# Side-chain swaps in a minibinder against a Nocardia DUF4254 protein

The target is a DUF4254 domain-containing protein from Nocardia.

Target sequence: MEQCVSHYPATRSGSLPDCYAVLAAFRADDSDRQVVHYVLRCARVLARLHRIRLVRAESDRVDERRTELVDAVDHWIRTHVPAPPRACAPDIRPGVAVDQLAAAYVHAESVLNAEHTRDELHHAWSRVGYLAAQWSDLVTAVVQGQPAPPRTV

Starting binder, 85 residues: MTKKEIEKLSDEELEKEIAKNKKIASEAYEEFKNSPPNSPYKFGALFVIQYLAELFEEYQKVGKIDVEGEVLLLEAQVEELLEAA

Structure prediction before any mutation:
């Protein structure tokens, strides 16, 4: 049975979303039809959970839910993304990478919307850029089975 | 900022937010152009411009202040920068 419409084709070889799609998912509301891929749906919820954490000082329930989503992303990838011929484990778990990127994105969003210095804004969005590049490298490693090339800094 | 949050701003508050965000977008665009390939600064600049493009769409939908020119500029910049990325 063909299932090609049930998940978002990633760039290279089709199984995982690129960093641009992930970041768009962090901004998406429930009506956004572009957020179809399971990883993107998890990313959308992770960003919402991080926004809740900005308002509430501590929430064990929010953190438990984040952990569930991290594990779900890892499980989904393990079961739905074909292992390449030269498979190797990435340095960071994919669910953790998405969660870190969501946290950084939500933080950068909050900095932009509050009073900030230029340096604070630049640092926050540069961290988003760094973690997005990390996601791109991870996608390459998971899909192609090679360590991603080091990023220029 | 959601459409509802934008609707709550006075006209003066909204004008200040728009002016601030225009400056941020302009500075991010210049940073993108001046940054080395594959640097986190280049990605960060692109992402803040994308965020602001959507925010200016929301400003235009609310309709308190006409920002059609800014929406068009930011959309063109996002397309340009995505092609360069």

The target's site is mostly helical. Trp125 lies between a largely nonpolar patch (Tyr20, Leu23, Val128, Gly129, Ala132) and the leucines Leu112 and Leu121, with polar groups supplied by Arg27, Asn113, Arg118 and His122. The binder meets it mainly through helices 2 and 3.

All structures and outcomes here come from computation, not measurement. Each variant is made from the template, the best design so far, which stays in place until a variant beats it.

## 1. I24F/F47L/E54L

Next to the template, the I24F/F47L/E54L variant is predicted to bind far worse. In the template, binder Ile24 touches target Leu121, binder Phe47 covers the nonpolar patch, and binder Glu54 forms a salt bridge with target Arg27. The variant cannot be placed reliably on the target, and no single swap can be blamed.

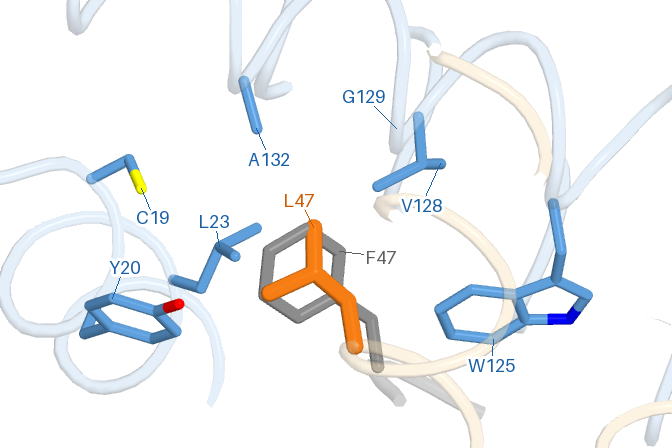
F47L, with the old side chain gray, the new one orange, and target residues including Tyr20, Leu23 and Trp125 blue. In every panel, a dashed line is a polar contact in that particular model; the description keeps to bonds found in a majority of the models.

## 2. Y51T

The prediction places Y51T far below the template. Binder Tyr51, on helix 3, lies against target Glu109, Leu112 and Trp125 and hydrogen-bonds to Asn113. Threonine gains a hydrogen bond to target Tyr105 but loses Glu109 and Asn113, while binder Lys20 loses its bond to the backbone of target Leu112. The short side chain probably cannot span the surface that the ring covers.

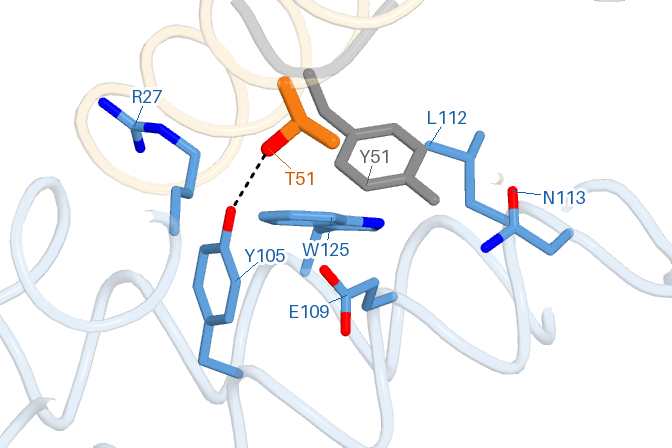
Y51T among target Tyr105, Glu109, Leu112, Asn113 and Trp125.

## 3. F32Y/V48P/Y51F

The sequence containing F32Y/V48P/Y51F is expected to bind far more loosely. Binder Phe32 has no lasting target contact, whereas binder Val48 rests on target Trp125. Proline may distort helix 3, and phenylalanine at 51 lacks the hydroxyl for bonding to target Asn113. With no dependable model of the complex, both explanations remain guesses.

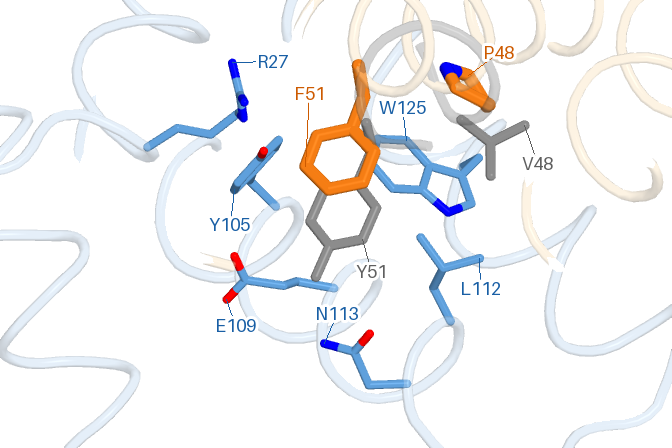
Y51F and V48P near target Leu112, Asn113 and Trp125.

## 4. F47L/V48A/Y51E

The modelled interface after F47L/V48A/Y51E is plausibly far less stable. All three original binder residues touch target Trp125, and the variant finds no convincing placement. Shrinking them together may strip away too much packing, and the new glutamate could repel target Glu109.

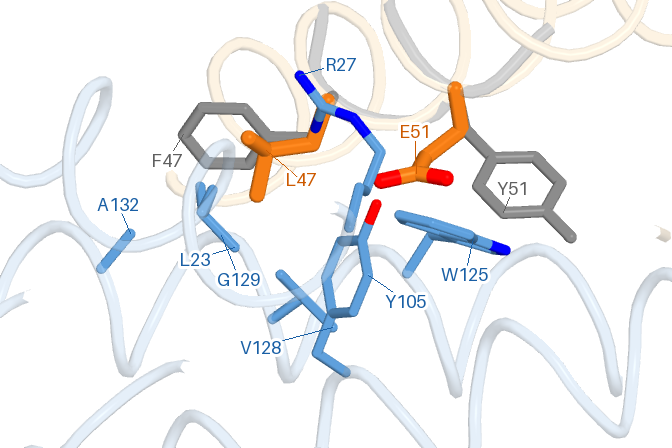
F47L and Y51E laid onto the earlier design's pose, near target Leu23, Arg27, Tyr105 and Trp125.

## 5. E54D

Compared with the template, E54D is predicted to bind worse. Aspartate at this helix 3 position keeps both the packing and the salt bridge with target Arg27, so the contacts do not explain the drop.

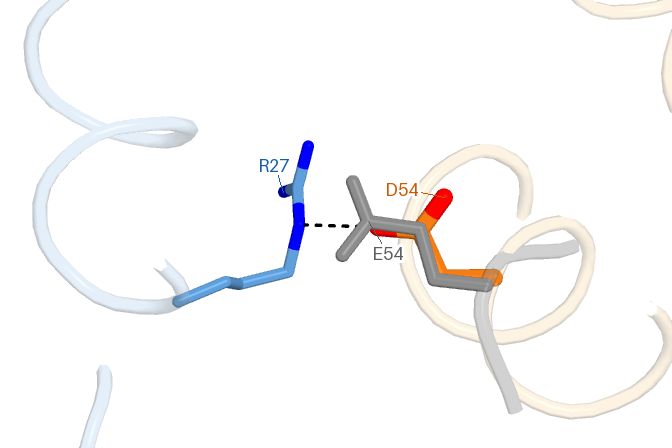
E54D beside target Arg27.

## 6. K3R

The computation puts K3R about level with the template. Neither side chain at this helix 1 position makes a steady target contact, and the charge is conserved. The swap is not kept.

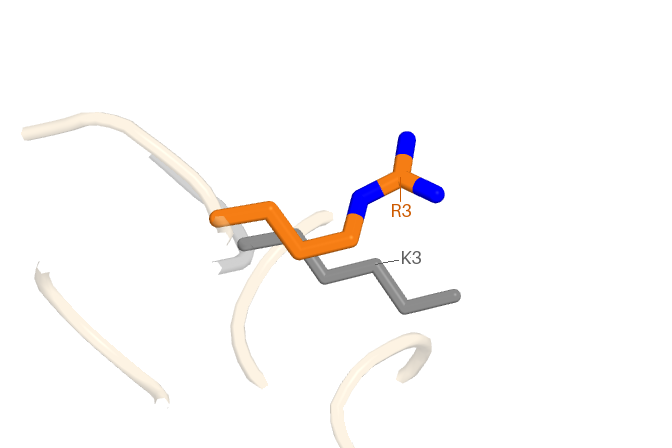
K3R, with no target residue near enough to draw.

## 7. V48K

The V48K sequence is predicted to bind far more tightly. Where valine on helix 3 reaches only target Trp125, lysine also reaches Leu112 and Leu121, and binder Ile24 gains contact with target Leu112. No salt bridge appears, so the benefit probably comes from lysine's long hydrocarbon stem: a charged residue can also provide nonpolar packing. This variant becomes the template.

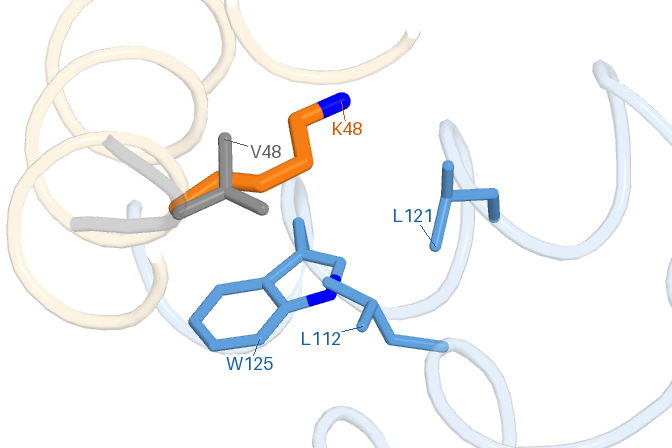
V48K with target Leu112, Leu121 and Trp125.

## 8. F47S

After F47S, the computed interface is plausibly less stable. Binder Phe47 spreads from helix 3 over target Tyr20, Leu23, Trp125, Val128, Gly129 and Ala132, of which serine retains only Trp125. Binder Phe43 picks up target Cys19 and Tyr20, but binder Ile24 and Lys48 lose some packing. A small polar group probably leaves the patch poorly covered.

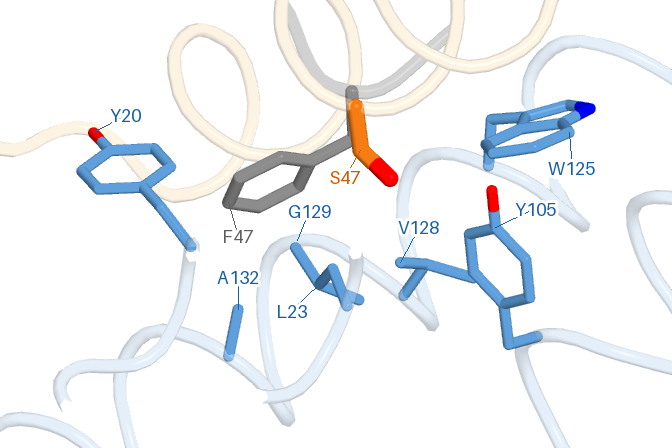
F47S facing target Tyr20, Leu23, Trp125 and Val128.

## 9. I24Y/G44F/L52I

Next to the template, I24Y/G44F/L52I is expected to bind far worse. Beforehand, binder Ile24 and Leu52 both touch target Leu112, and binder Gly44 grazes target Trp125 and Gly129. A ring replacing that glycine could crowd the helices, but the variant has no trustworthy pose and the swaps cannot be separated.

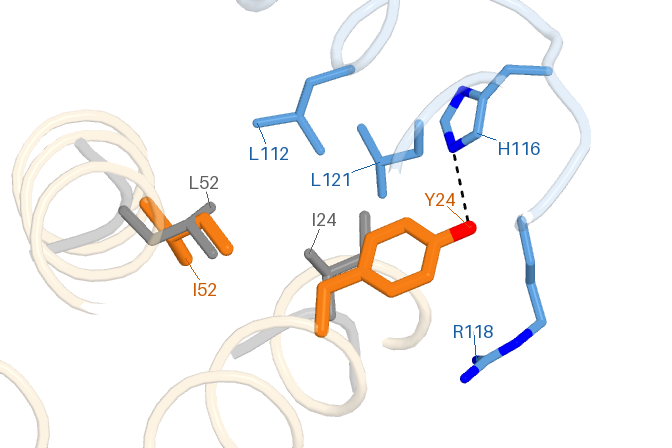
I24Y and L52I near target Leu112, His116, Arg118 and Leu121.

## 10. G44H/Y51I/L82Y

The prediction ranks G44H/Y51I/L82Y far below the template. The swaps add bulk at binder position 44, remove the tyrosine that bonds to target Asn113, and enlarge a helix 4 residue touching target Tyr20. No reliable complex emerges. Losing the tyrosine is a reasonable suspect given Y51T, though any swap could contribute.

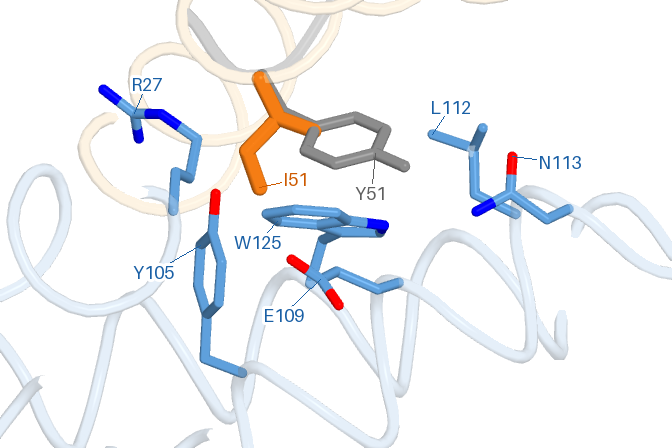
Y51I laid onto the earlier design's pose, near target Glu109, Leu112, Asn113 and Trp125.

## 11. L52N

The sequence carrying L52N is predicted to bind far more loosely. Binder Leu52, on helix 3, touches only target Leu112, yet this swap alone leaves the binder's placement uncertain. Asparagine is similar in size, which suggests that its polar amide is poorly tolerated, whether in the interface or in the binder's own fold.

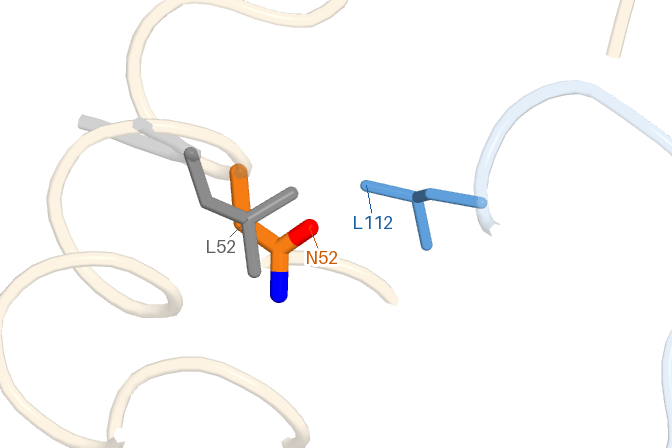
L52N beside target Leu112.

## 12. E31H

With E31H, the modelled interface is plausibly less stable. Binder Glu31, on helix 2, hydrogen-bonds to target His122, which the new histidine only brushes. Binder Ile24 also loses target Leu112. The flexible carboxylate is probably the better hydrogen-bond partner here.

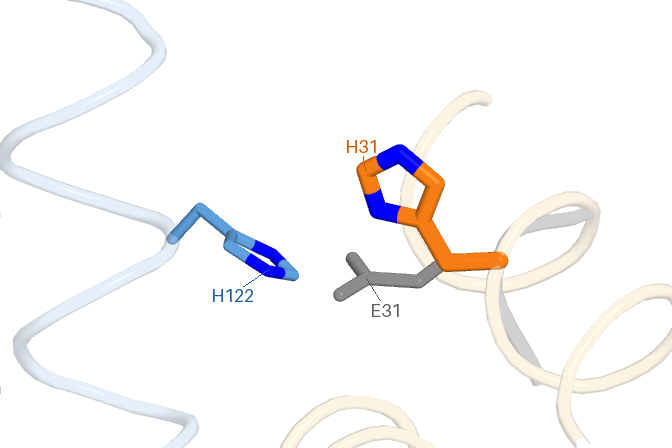
E31H beside target His122.

## 13. F47L/Q60K/L72K

Relative to the template, F47L/Q60K/L72K is predicted to bind better. Binder Leu47 keeps target Tyr20, Leu23, Trp125 and Val128, while binder Phe43 extends onto target Cys19, Tyr20 and Ala132. The hydrogen bond to target His122 and the salt bridge to target Arg27 disappear. Binder positions 60 and 72, on helices 3 and 4, have no steady target contact before or after.

The leucine and phenylalanine may share the patch more effectively, but the added positive charge could also matter. All three swaps enter the template. F47L also appeared in variants 1 and 4, so a poor combination need not rule out each of its members.

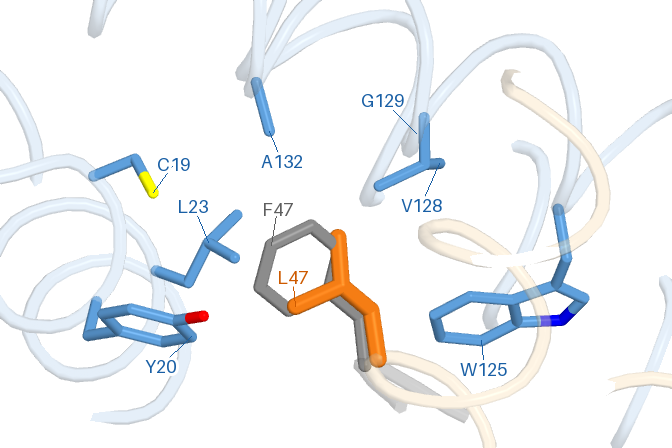
F47L with target Cys19, Tyr20, Leu23, Trp125, Val128 and Ala132.

## 14. L52V

The computation places L52V roughly level with the template. Valine only skims target Leu112, and binder Lys48 loses that contact, while binder Glu31 regains its bond to target His122. Set beside L52N, this suggests that nonpolar character matters more than exact size. The template keeps leucine.

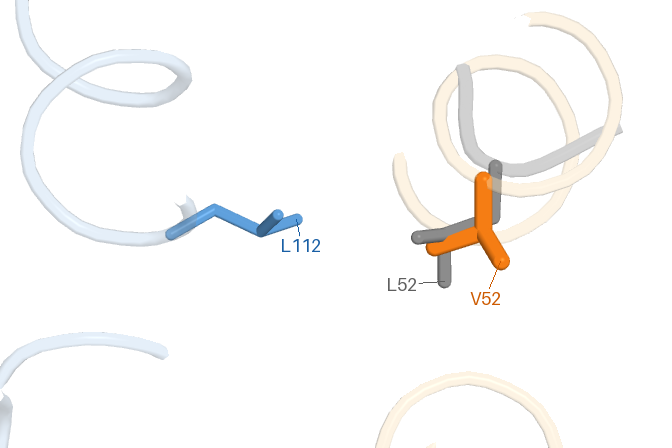
L52V beside target Leu112.

## 15. L47N

The L47N sequence is expected to bind far more loosely. Asparagine still touches target Leu23, Trp125 and Val128, but both it and binder Gln50 lose target Tyr20. The salt bridge to target Arg27 returns without rescuing the variant. As with serine, a polar group seems ill suited to this patch.

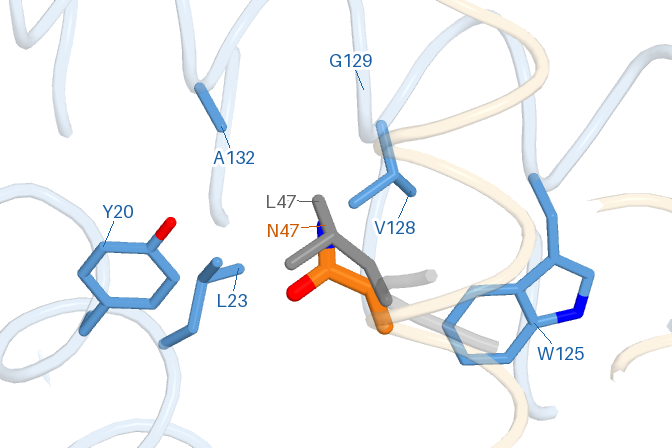
L47N facing target Tyr20, Leu23, Trp125 and Val128.

## 16. I24R

The predicted interface after I24R is plausibly less stable. Arginine on helix 2 keeps target Leu112 and Leu121 and takes over binder Lys20's hydrogen bond to the Leu112 backbone. Binder Lys48 loses target Leu112, binder Tyr51 switches its hydrogen bond from target Asn113 to Glu109, and binder Glu17 approaches the like-charged target Glu115. These disturbances may outweigh the new bonds.

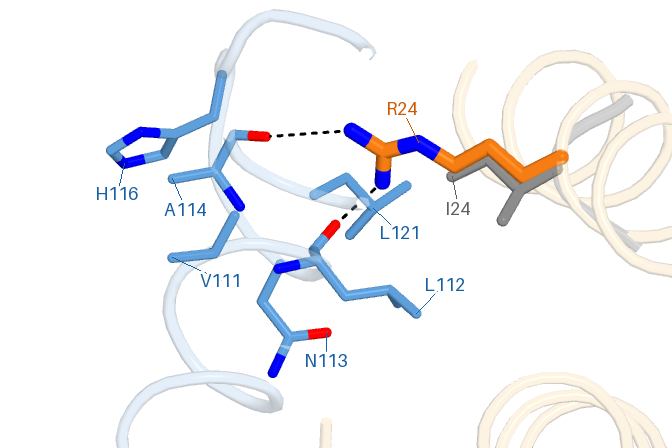
I24R near target Leu112, Asn113, His116 and Leu121.

## 17. G44W

Next to the template, G44W is predicted to bind far worse. Where glycine makes only glancing contact, tryptophan presses on target His122, Ser126 and Gly129. Its helix 3 neighbours Pro40, Tyr41 and Phe43 lose target Tyr130, Ser126 and Cys19, respectively. Although other contacts form, the bulky ring probably pushes this end of the helix out of position.

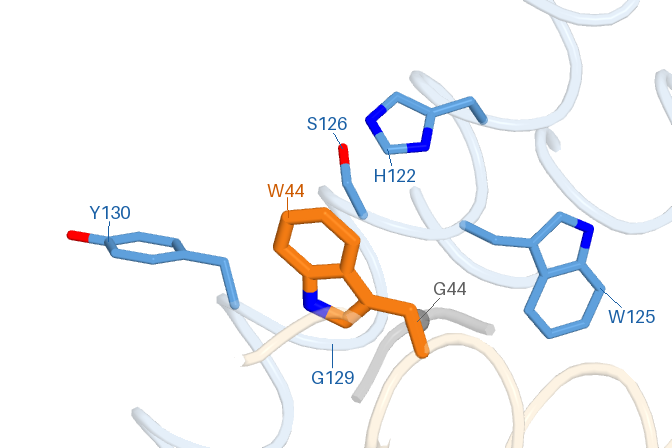
G44W among target His122, Trp125, Ser126, Gly129 and Tyr130.

## 18. K20I/E27D/F43I

The prediction puts K20I/E27D/F43I below the template. On helix 2, position 20 loses its hydrogen bond to the backbone of target Leu112, and position 27 its salt bridge with target Arg118. Binder Ile43 keeps target Gly129 but gives up Cys19, Tyr20, Ala132 and Ala133. Any of these losses could matter, and restored bonds to target His122 and Arg27 apparently do not compensate.

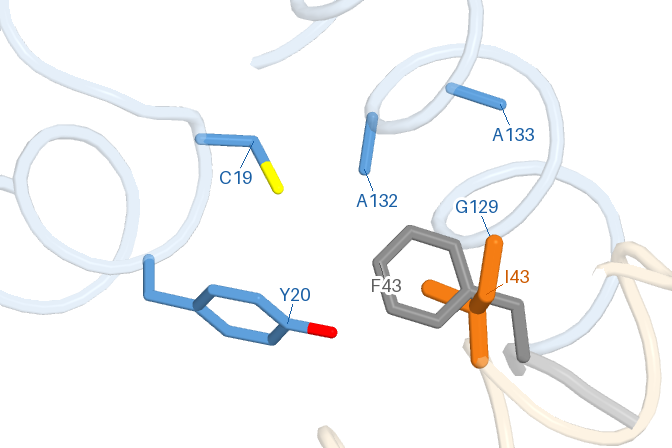
F43I with target Cys19, Tyr20, Gly129, Ala132 and Ala133.

## The final design

The best design is variant 13, which carries F47L/V48K/Q60K/L72K relative to the start. It is predicted to bind far better than the starting binder, with a confidently modelled interface.

Final sequence: MTKKEIEKLSDEELEKEIAKNKKIASEAYEEFKNSPPNSPYKFGALLKIQYLAELFEEYKKVGKIDVEGEVKLLEAQVEELLEAA

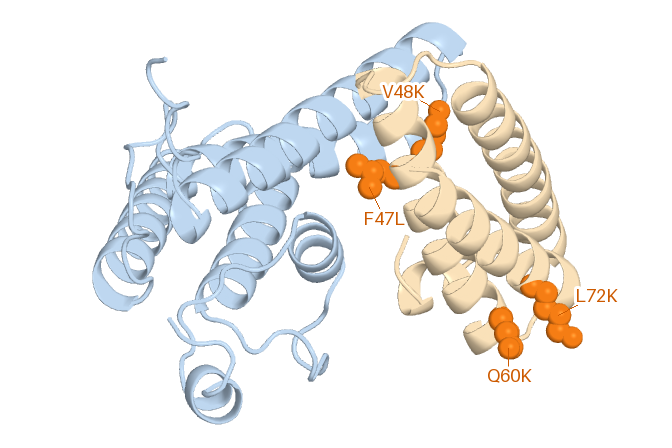
The final complex, with the target pale blue, the binder pale orange and the side chains changed from the start as orange spheres.

## What this target wants

The predictions favor a binder whose helix 3 covers target Trp125 and the nonpolar surfaces on either side. The clearest single gain is lysine at binder position 48, long enough to reach target Leu112 and Leu121. Also favored on the binder are tyrosine at 51, leucine or phenylalanine at 47, leucine or valine at 52, and glycine at 44. Binder Phe43 packs broadly, though it is never tested alone.

Around this core, the predictions prefer binder Ile24 to arginine, Glu31 to histidine and Glu54 to aspartate. They disfavor polar side chains at 47 or 52, bulk at 44, and a short replacement for the ring at 51. In these models, an added hydrogen bond or salt bridge seldom makes up for lost central packing.